A phenylalanine on one of the target's helices lies at the centre of this binding site, with other hydrophobic side chains beside it and arginines on a nearby strand. The target is a transmembrane protein from Betaproteobacteria, possibly just one domain of it, and the binder is an 84-residue miniprotein.

Target sequence: MFTLPGAGLATYGAEADDALVVEYQLKAAFVYNFAKFVEWPADGGVDATAFTLCIVGELPYHVMQQALAGKRIRGLPLVIRSLNSPAGAEGCQLLFVGAGAGHLSSAPVAAVPVLTVGESGDFLRSGGMINLVRVDNRLRFEIARSTGERAGLKFSSQLLKLATPAGDGP

Starting binder: MKKVKIKDGLYIPVIIDGKLTFLPLEIDDDDEDKEKYFRDLMDKVDLDPKKLKWKVVKFSELSEEEKEKAKELYKKYGLDVEFE

Here is the predicted structure of the unmutated complex.
Amino acid sequence: MFTLPGAGLATYGAEADDALVVEYQLKAAFVYNFAKFVEWPADGGVDATAFTLCIVGELPYHVMQQALAGKRIRGLPLVIRSLNSPAGAEGCQLLFVGAGAGHLSSAPVAAVPVLTVGESGDFLRSGGMINLVRVDNRLRFEIARSTGERAGLKFSSQLLKLATPAGDGP
Amino acid sequence: MKKVKIKDGLYIPVIIDGKLTFLPLEIDDDDEDKEKYFRDLMDKVDLDPKKLKWKVVKFSELSEEEKEKAKELYKKYGLDVEFE
Repeated sequence: MFTLPGAGLATYGAEADDALVVEYQLKAAFVYNFAKFVEWPADGGVDATAFTLCIVGELPYHVMQQALAGKRIRGLPLVIRSLNSPAGAEGCQLLFVGAGAGHLSSAPVAAVPVLTVGESGDFLRSGGMINLVRVDNRLRFEIARSTGERAGLKFSSQLLKLATPAGDGP
Repeated sequence: MKKVKIKDGLYIPVIIDGKLTFLPLEIDDDDEDKEKYFRDLMDKVDLDPKKLKWKVVKFSELSEEEKEKAKELYKKYGLDVEFE
């Protein structure tokens, strides 16, 4: 059992958890770098004192907080917050939803430019924008471009070229 | 054995073509290499549990015991590292 009382250290002796920790460290790098390929609207929908990454899921939160502590995005300090569910994401620029942490709310965060990133098989079908997928033990990602554009986000052509085709979703 | 100086920062140590390579977790705000960096993360980090020997580390925060363990592991791949 992971217990991370703010210090962010994994307990020793949990070998399966060690593999998950490495995977979430890599996913943290992906999430951080997505922000460098996506444009938010000029006001960002949030006060411009911080760039906020919100995370749903205990393990991804603790690993990503440790991996990204002290970083900056777009000249702003990166602030990382834990949420109990995706419904609390209105104040965030980025939202990561861990597997098993629930589905995106059908209540719209419409007109709020939050880049949503998930890791579950139907995340894009549930209204998500970027889904992390594992292909042959490599990390890849899929993008629902129109979903992000409806929220006011712009994806660079470079990011779209790096993405794995998502197939025909709704 | 190659000698390598490692600047302080966050790195993912990966095996590329049988060689240990330090892939920085962050890139500078300079945009020149960000697509290449992202492609390296996608193509060169292997998530097979049997091959996972590394975690993201900030070397300046390692204890001396952890630094020695890291040096032994890097020597296994032919690198003699110095931590800055």

The central phenylalanine is the target's F30, which the binder's first helix covers with F38, L41 and M42. All structures and binding outcomes here are computer predictions, not measurements. Each variant is built on, and compared with, the best design so far, called the template. Mutations always refer to the binder.

## Variant 1: V45Y

V45Y is predicted to bind far worse. V45, in the loop after the first helix, rests against the target's L26. With tyrosine there, the model cannot place the binder reliably, which suggests too little room for a large ring. Valine stays.

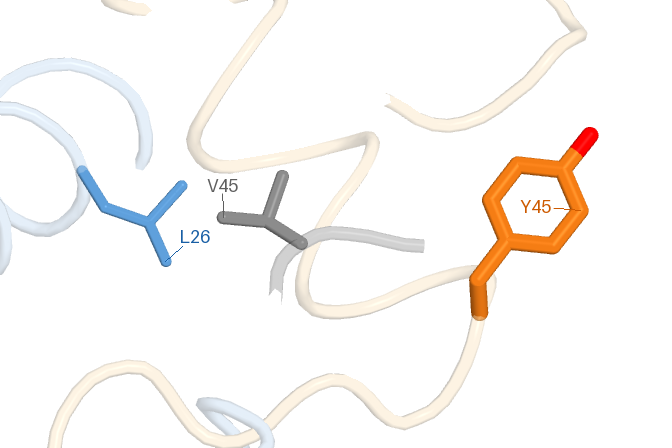
V45Y laid onto the template's pose near the target's L26, with the old side chain gray, the new one orange and target residues blue. Only one of the repeated predictions is pictured each time, with dashes for its possible hydrogen bonds; the text follows the consensus of the predictions, so the two can differ.

## Variant 2: L41M

L41M leaves predicted binding about the same. The binder shifts, but methionine meets the target's L26 and F30 just as leucine does. This first-helix position seems to accept either aliphatic side chain, and the template is unchanged.

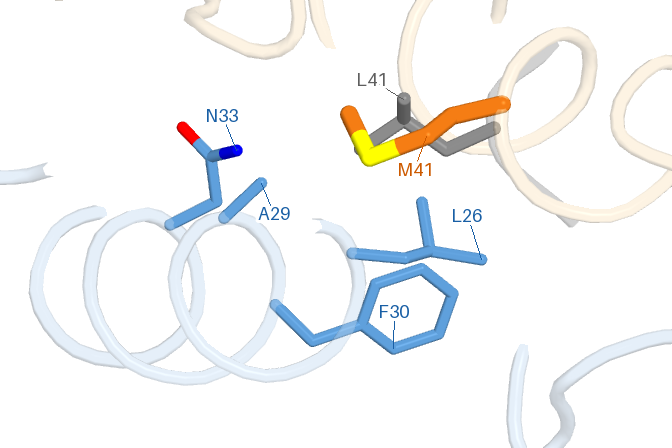
L41M with the target's L26, A29, F30 and N33.

## Variant 3: E26F

With E26F, the modelled interface improves. The loop glutamate forms a salt bridge with the target's K71. Phenylalanine gives that up but, as the pose adjusts, still lies against K71 and also reaches the target's A29, Y32, A67 and L68. Covering this largely hydrophobic patch is probably worth more than the charge pair. E26F joins the template.

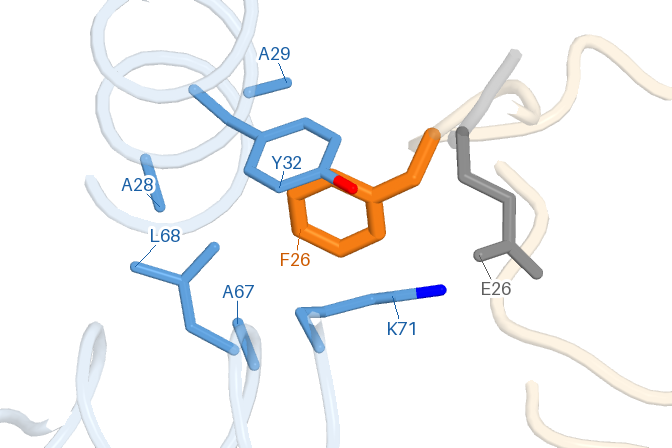
E26F among the target's A29, Y32, A67, L68 and K71.

## Variant 4: Y37H, F38M, K44L

Y37H, F38M and K44L, all in the first helix, together score above the template. M38 keeps the phenylalanine's contacts with the target's F30, N33, F34 and L162 but loses F37 and F141. The binder's I27 now meets the target's F37, and the backbones of binder L25 and I27 hydrogen-bond to the target's N33.

Position 37 has no lasting contact before or after, and L44 only grazes the target's R138. A flexible methionine may let the neighbouring loop settle, but no mutation is tested alone. All three are carried forward.

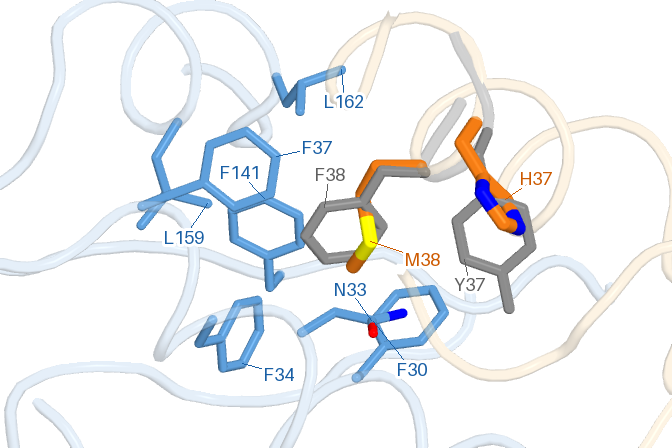
F38M and Y37H with the target's F30, N33, F34, F37 and L162.

## Variant 5: Y11I, K34D, M42I

Predicted binding is much weaker with Y11I, K34D and M42I. In the template, the strand residue Y11 has no regular partner on the target. On the first helix, K34 touches the target's F37, and M42 nestles among its F30, R140, F141 and L162. The variant yields no dependable pose, so its contacts cannot identify the cause. It is dropped.

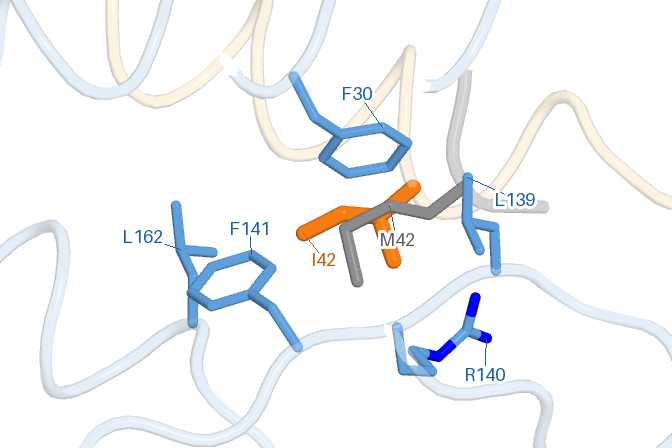
M42I with the target's F30, R140, F141 and L162.

## Variant 6: L41F, D43Q, L73M

The combination of L41F, D43Q and L73M ranks worse. F41 extends from the target's L26 to A29 and F30. Q43, on the same helix, keeps a backbone hydrogen bond to the target's R138 but, being neutral, loses the salt bridge to R140. Position 73, in the second helix, makes no stable contact either way. The lost charge or the added bulk could be responsible, and the template stands.

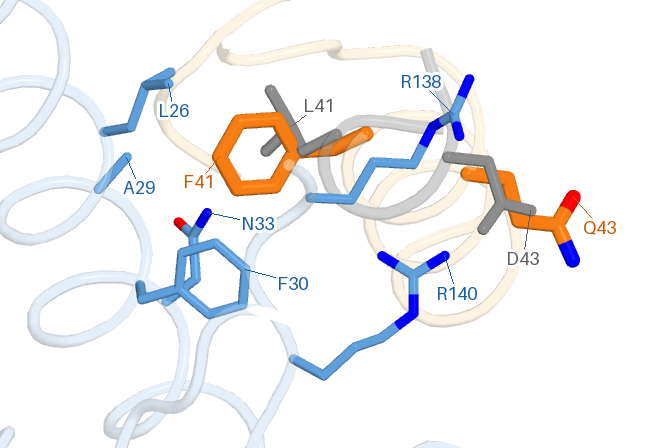
L41F and D43Q with the target's L26, A29, F30, R138 and R140.

## Variant 7: L10R, I27Y, E66D

L10R, I27Y and E66D score far below the template. The loop residue L10 lies on the target's A67, and arginine loses that contact. Loop residue I27 fits against the target's N33, K36 and F37, whereas tyrosine only brushes Y32 and K36. In the second helix, the shorter D66 no longer reaches the target's L9.

The binder moves, and its backbone hydrogen bonds to the target's N33 disappear, as does the salt bridge from its D46 to the target's R138. The losses are too widespread to assign to one mutation, and none of the three is kept.

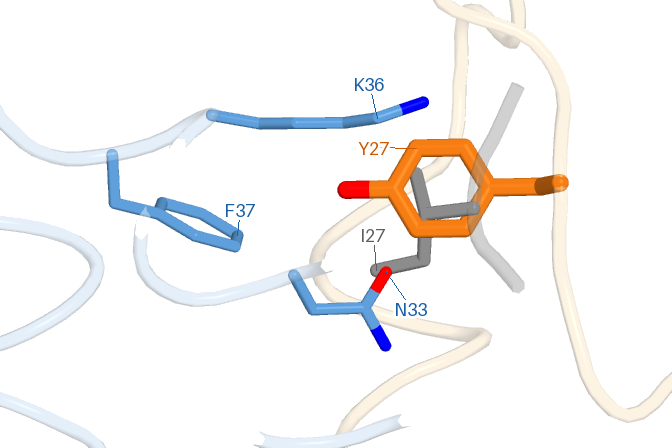
I27Y with the target's N33, K36 and F37.

## Variant 8: L23I, K34D, M42I

L23I, K34D and M42I together rank level with the template, which is retained. Strand position 23 has no consistent contact in either form, and D34 still touches the target's F37. I42 stays on the target's F30, R140 and L162, though it loses F141 and the backbone hydrogen bond to R140. The salt bridge from binder D43 also goes.

Variant 5 shares K34D and M42I, so Y11I is the likelier cause of its large drop, perhaps through an effect on the binder's own fold.

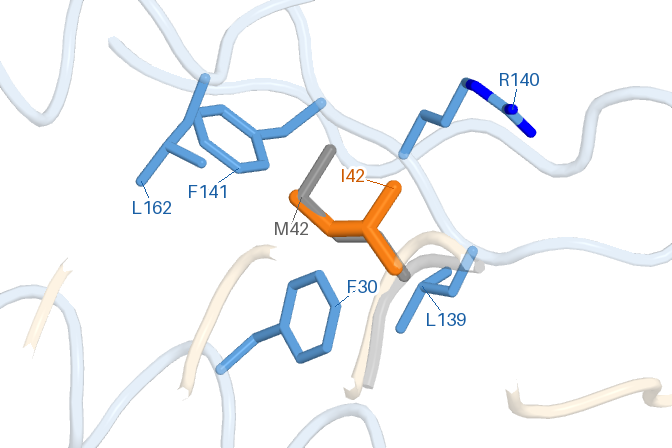
M42I beside the target's F30, L139, R140, F141 and L162.

## Variant 9: P13T, I15F, R39D

The modelled interface deteriorates with P13T, I15F and R39D. Strand positions 13 and 15 have no persistent target contact before or after, and first-helix position 39 touches the target's L162 as either arginine or aspartate. Elsewhere, binder L41 leaves the target's L26, and binder K55 loses its salt bridge to the target's D18. Contacts at the mutated positions do not explain the result. The variant is set aside.

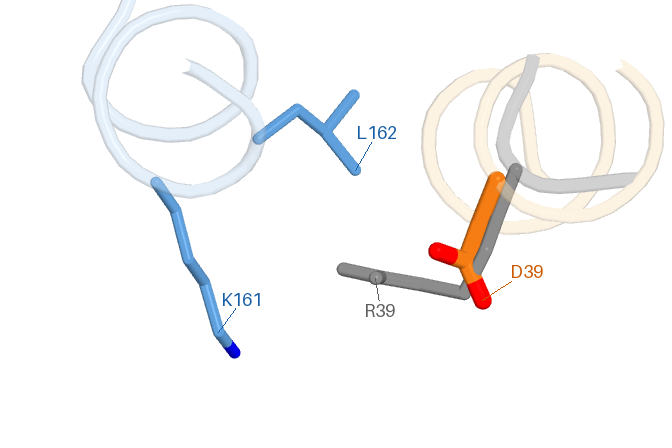
R39D near the target's K161 and L162.

## Variant 10: L10G, I12F, F26M

With L10G, I12F and F26M, the binder is predicted to bind far worse. Glycine has no side chain to cover the target's A67, although F12, on the adjoining strand, now reaches it. M26 holds the target's A29, Y32 and L68 but not A67 or K71, and the pose changes. Thinner coverage of this patch is a plausible cause, though the mutations cannot be separated. The template keeps L10, I12 and F26.

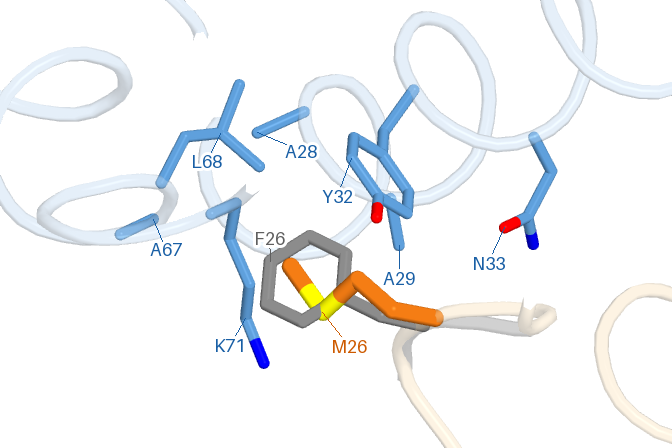
F26M with the target's A29, Y32, A67, L68 and K71.

## Variant 11: I27W, R39I, L47D

I27W, R39I and L47D give weaker predicted binding. W27 loses the target's F37, and its backbone hydrogen bond moves from N33 to K36. I39 still meets the target's L162. In the loop after the first helix, L47 contacts the target's E23 and pairs backbone to backbone with N137, but aspartate scarcely reaches N137.

The binder shifts, and its V45 and D46 lose their partners too. A bulky ring at 27 or an acid near the target's E23 could each unsettle the fit. The variant is discarded.

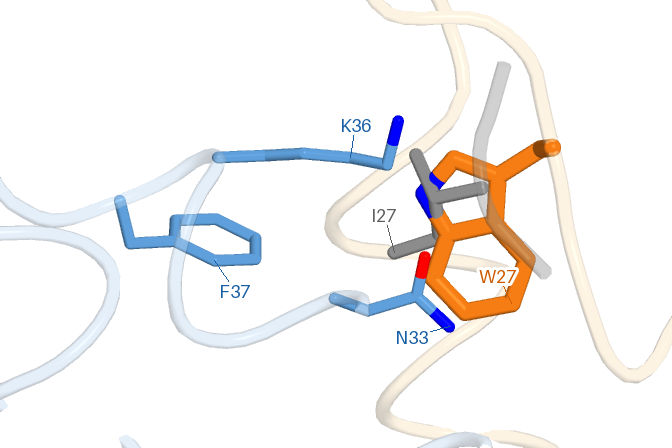
I27W with the target's N33, K36 and F37.

## Variant 12: L41Y, V45I, D46Q

L41Y, V45I and D46Q rank far worse. Y41 touches the target's F30 instead of L26, while I45 stays on L26. The neutral loop residue Q46 exchanges a salt bridge with the target's R138 for simple contact with N137. As in variant 6, a ring at 41 accompanies the loss of an acid, so either may be costly. The template remains.

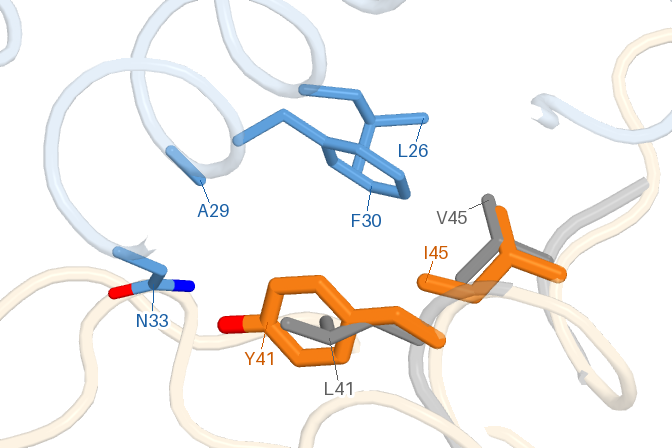
L41Y and V45I with the target's L26, A29, F30 and N33.

## Variant 13: P13Y, F22S, V45Y

Predicted binding falls steeply with P13Y, F22S and V45Y. The template's strand residues P13 and F22 lack firm target contacts, while V45 rests on the target's L26. No trustworthy pose emerges. V45Y has this effect alone in variant 1, so little can be learned about the other two mutations. None is adopted.

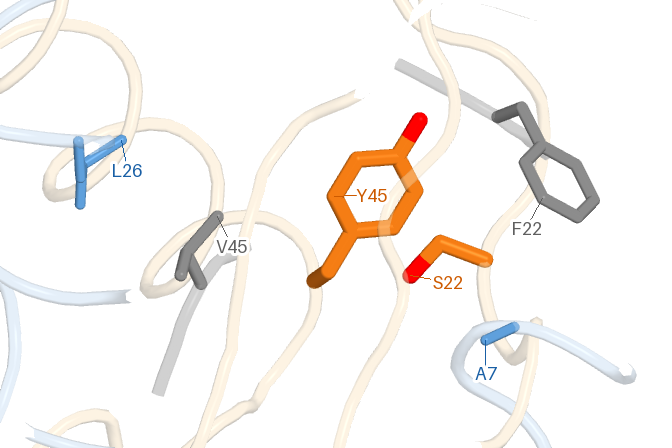
V45Y and F22S laid onto the template's pose, with the target's A7 and L26.

## Variant 14: M42F, D43A, L62Y

M42F, D43A and L62Y score below the template. F42 gains the target's F34 and L139 but loses L162. A43 cannot form the salt bridge to the target's R140, and loop position 62 has no settled contact either way.

The pose moves, taking binder L10 and F26 off the target's A67. Since variant 8 loses the same salt bridge with little effect, the ring may be displacing the binder, though it is not tested alone. The template is unchanged.

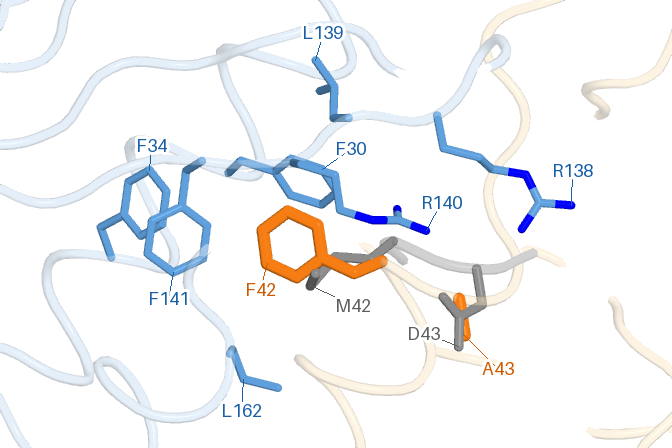
M42F and D43A with the target's F30, F34, R138, L139, R140 and L162.

## Variant 15: K34R

K34R makes no appreciable difference to predicted binding. Arginine keeps the contact with the target's F37 and adds a hydrogen bond to the backbone of K36. That bond apparently contributes little, and the mutation is not taken up.

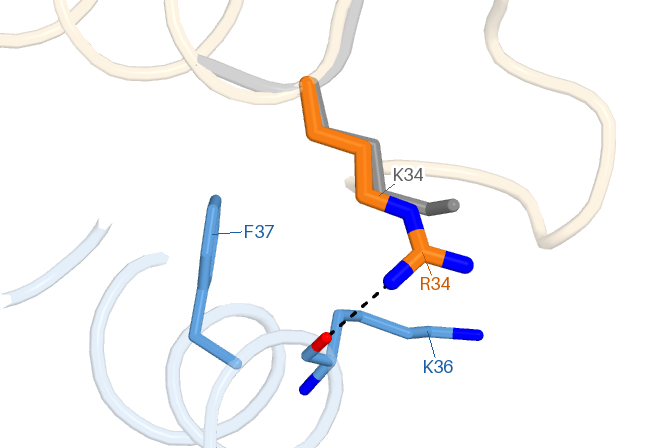
K34R with the target's K36 and F37.

## Variant 16: T21S, K34D, L52Q

T21S, K34D and L52Q are together predicted to bind better. Strand residue T21 has no regular contact, whereas S21 touches the target's M1 and T3 and hydrogen-bonds to T3. D34 stays against the target's F37, and loop position 52 has no lasting partner before or after. Binder L25, L41 and L47 also gain contacts with the target's A29, F30 and N137, respectively.

The new contacts at the target's N-terminal strand offer a plausible explanation, but T21S is not isolated. All three mutations are kept.

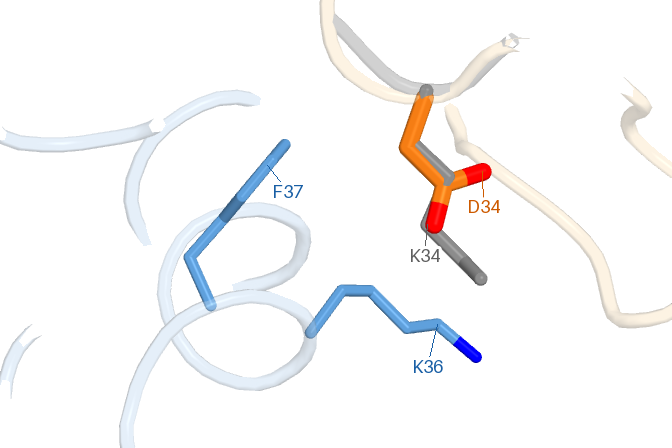
K34D with the target's K36 and F37.

## The resulting design

Variant 16 is the best design overall. It ranks far better than the start and has a confidently predicted interface. It carries T21S, E26F, K34D, Y37H, F38M, K44L and L52Q.

Final binder: MKKVKIKDGLYIPVIIDGKLSFLPLFIDDDDEDDEKHMRDLMDLVDLDPKKQKWKVVKFSELSEEEKEKAKELYKKYGLDVEFE

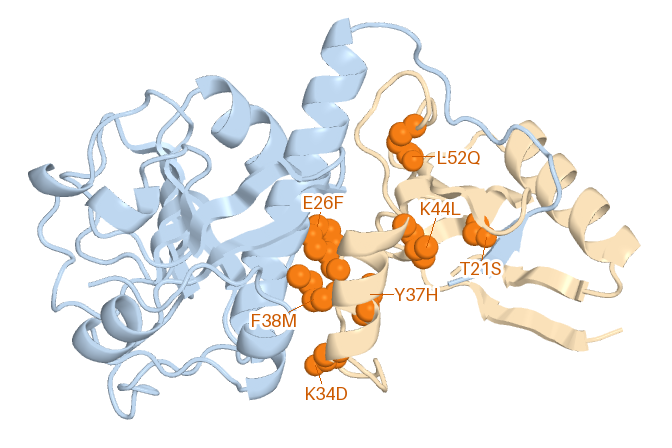
The final complex, with the target pale blue, the binder pale orange and side chains that differ from the start as orange spheres.

## What the target wants

The predictions favor flexible or aliphatic side chains over the target's L26, F30 and L162: methionine at binder position 38, leucine or methionine at 41, methionine or perhaps isoleucine at 42, and a small valine at 45. They favor phenylalanine at 26 for the patch around the target's Y32, A67 and L68, the only gain traced to a single mutation. L10 and I27 support this region, with backbone hydrogen bonds from binder 25 and 27 to the target's N33.

At the edges, the best model pairs binder D43 and D46 with the target's R140 and R138, and holds L47 against the target's N137. Binder L20 and F22 pair through their backbones with the target's N-terminal strand, with S21 bonding to its T3. Position 34 tolerates either charge.

The clearest thing to avoid is tyrosine at 45. Variants with aromatic rings at 27, 41 or 42, or without Y11, L10, D46 or L47, also rank worse, although each of those changes appears only alongside others.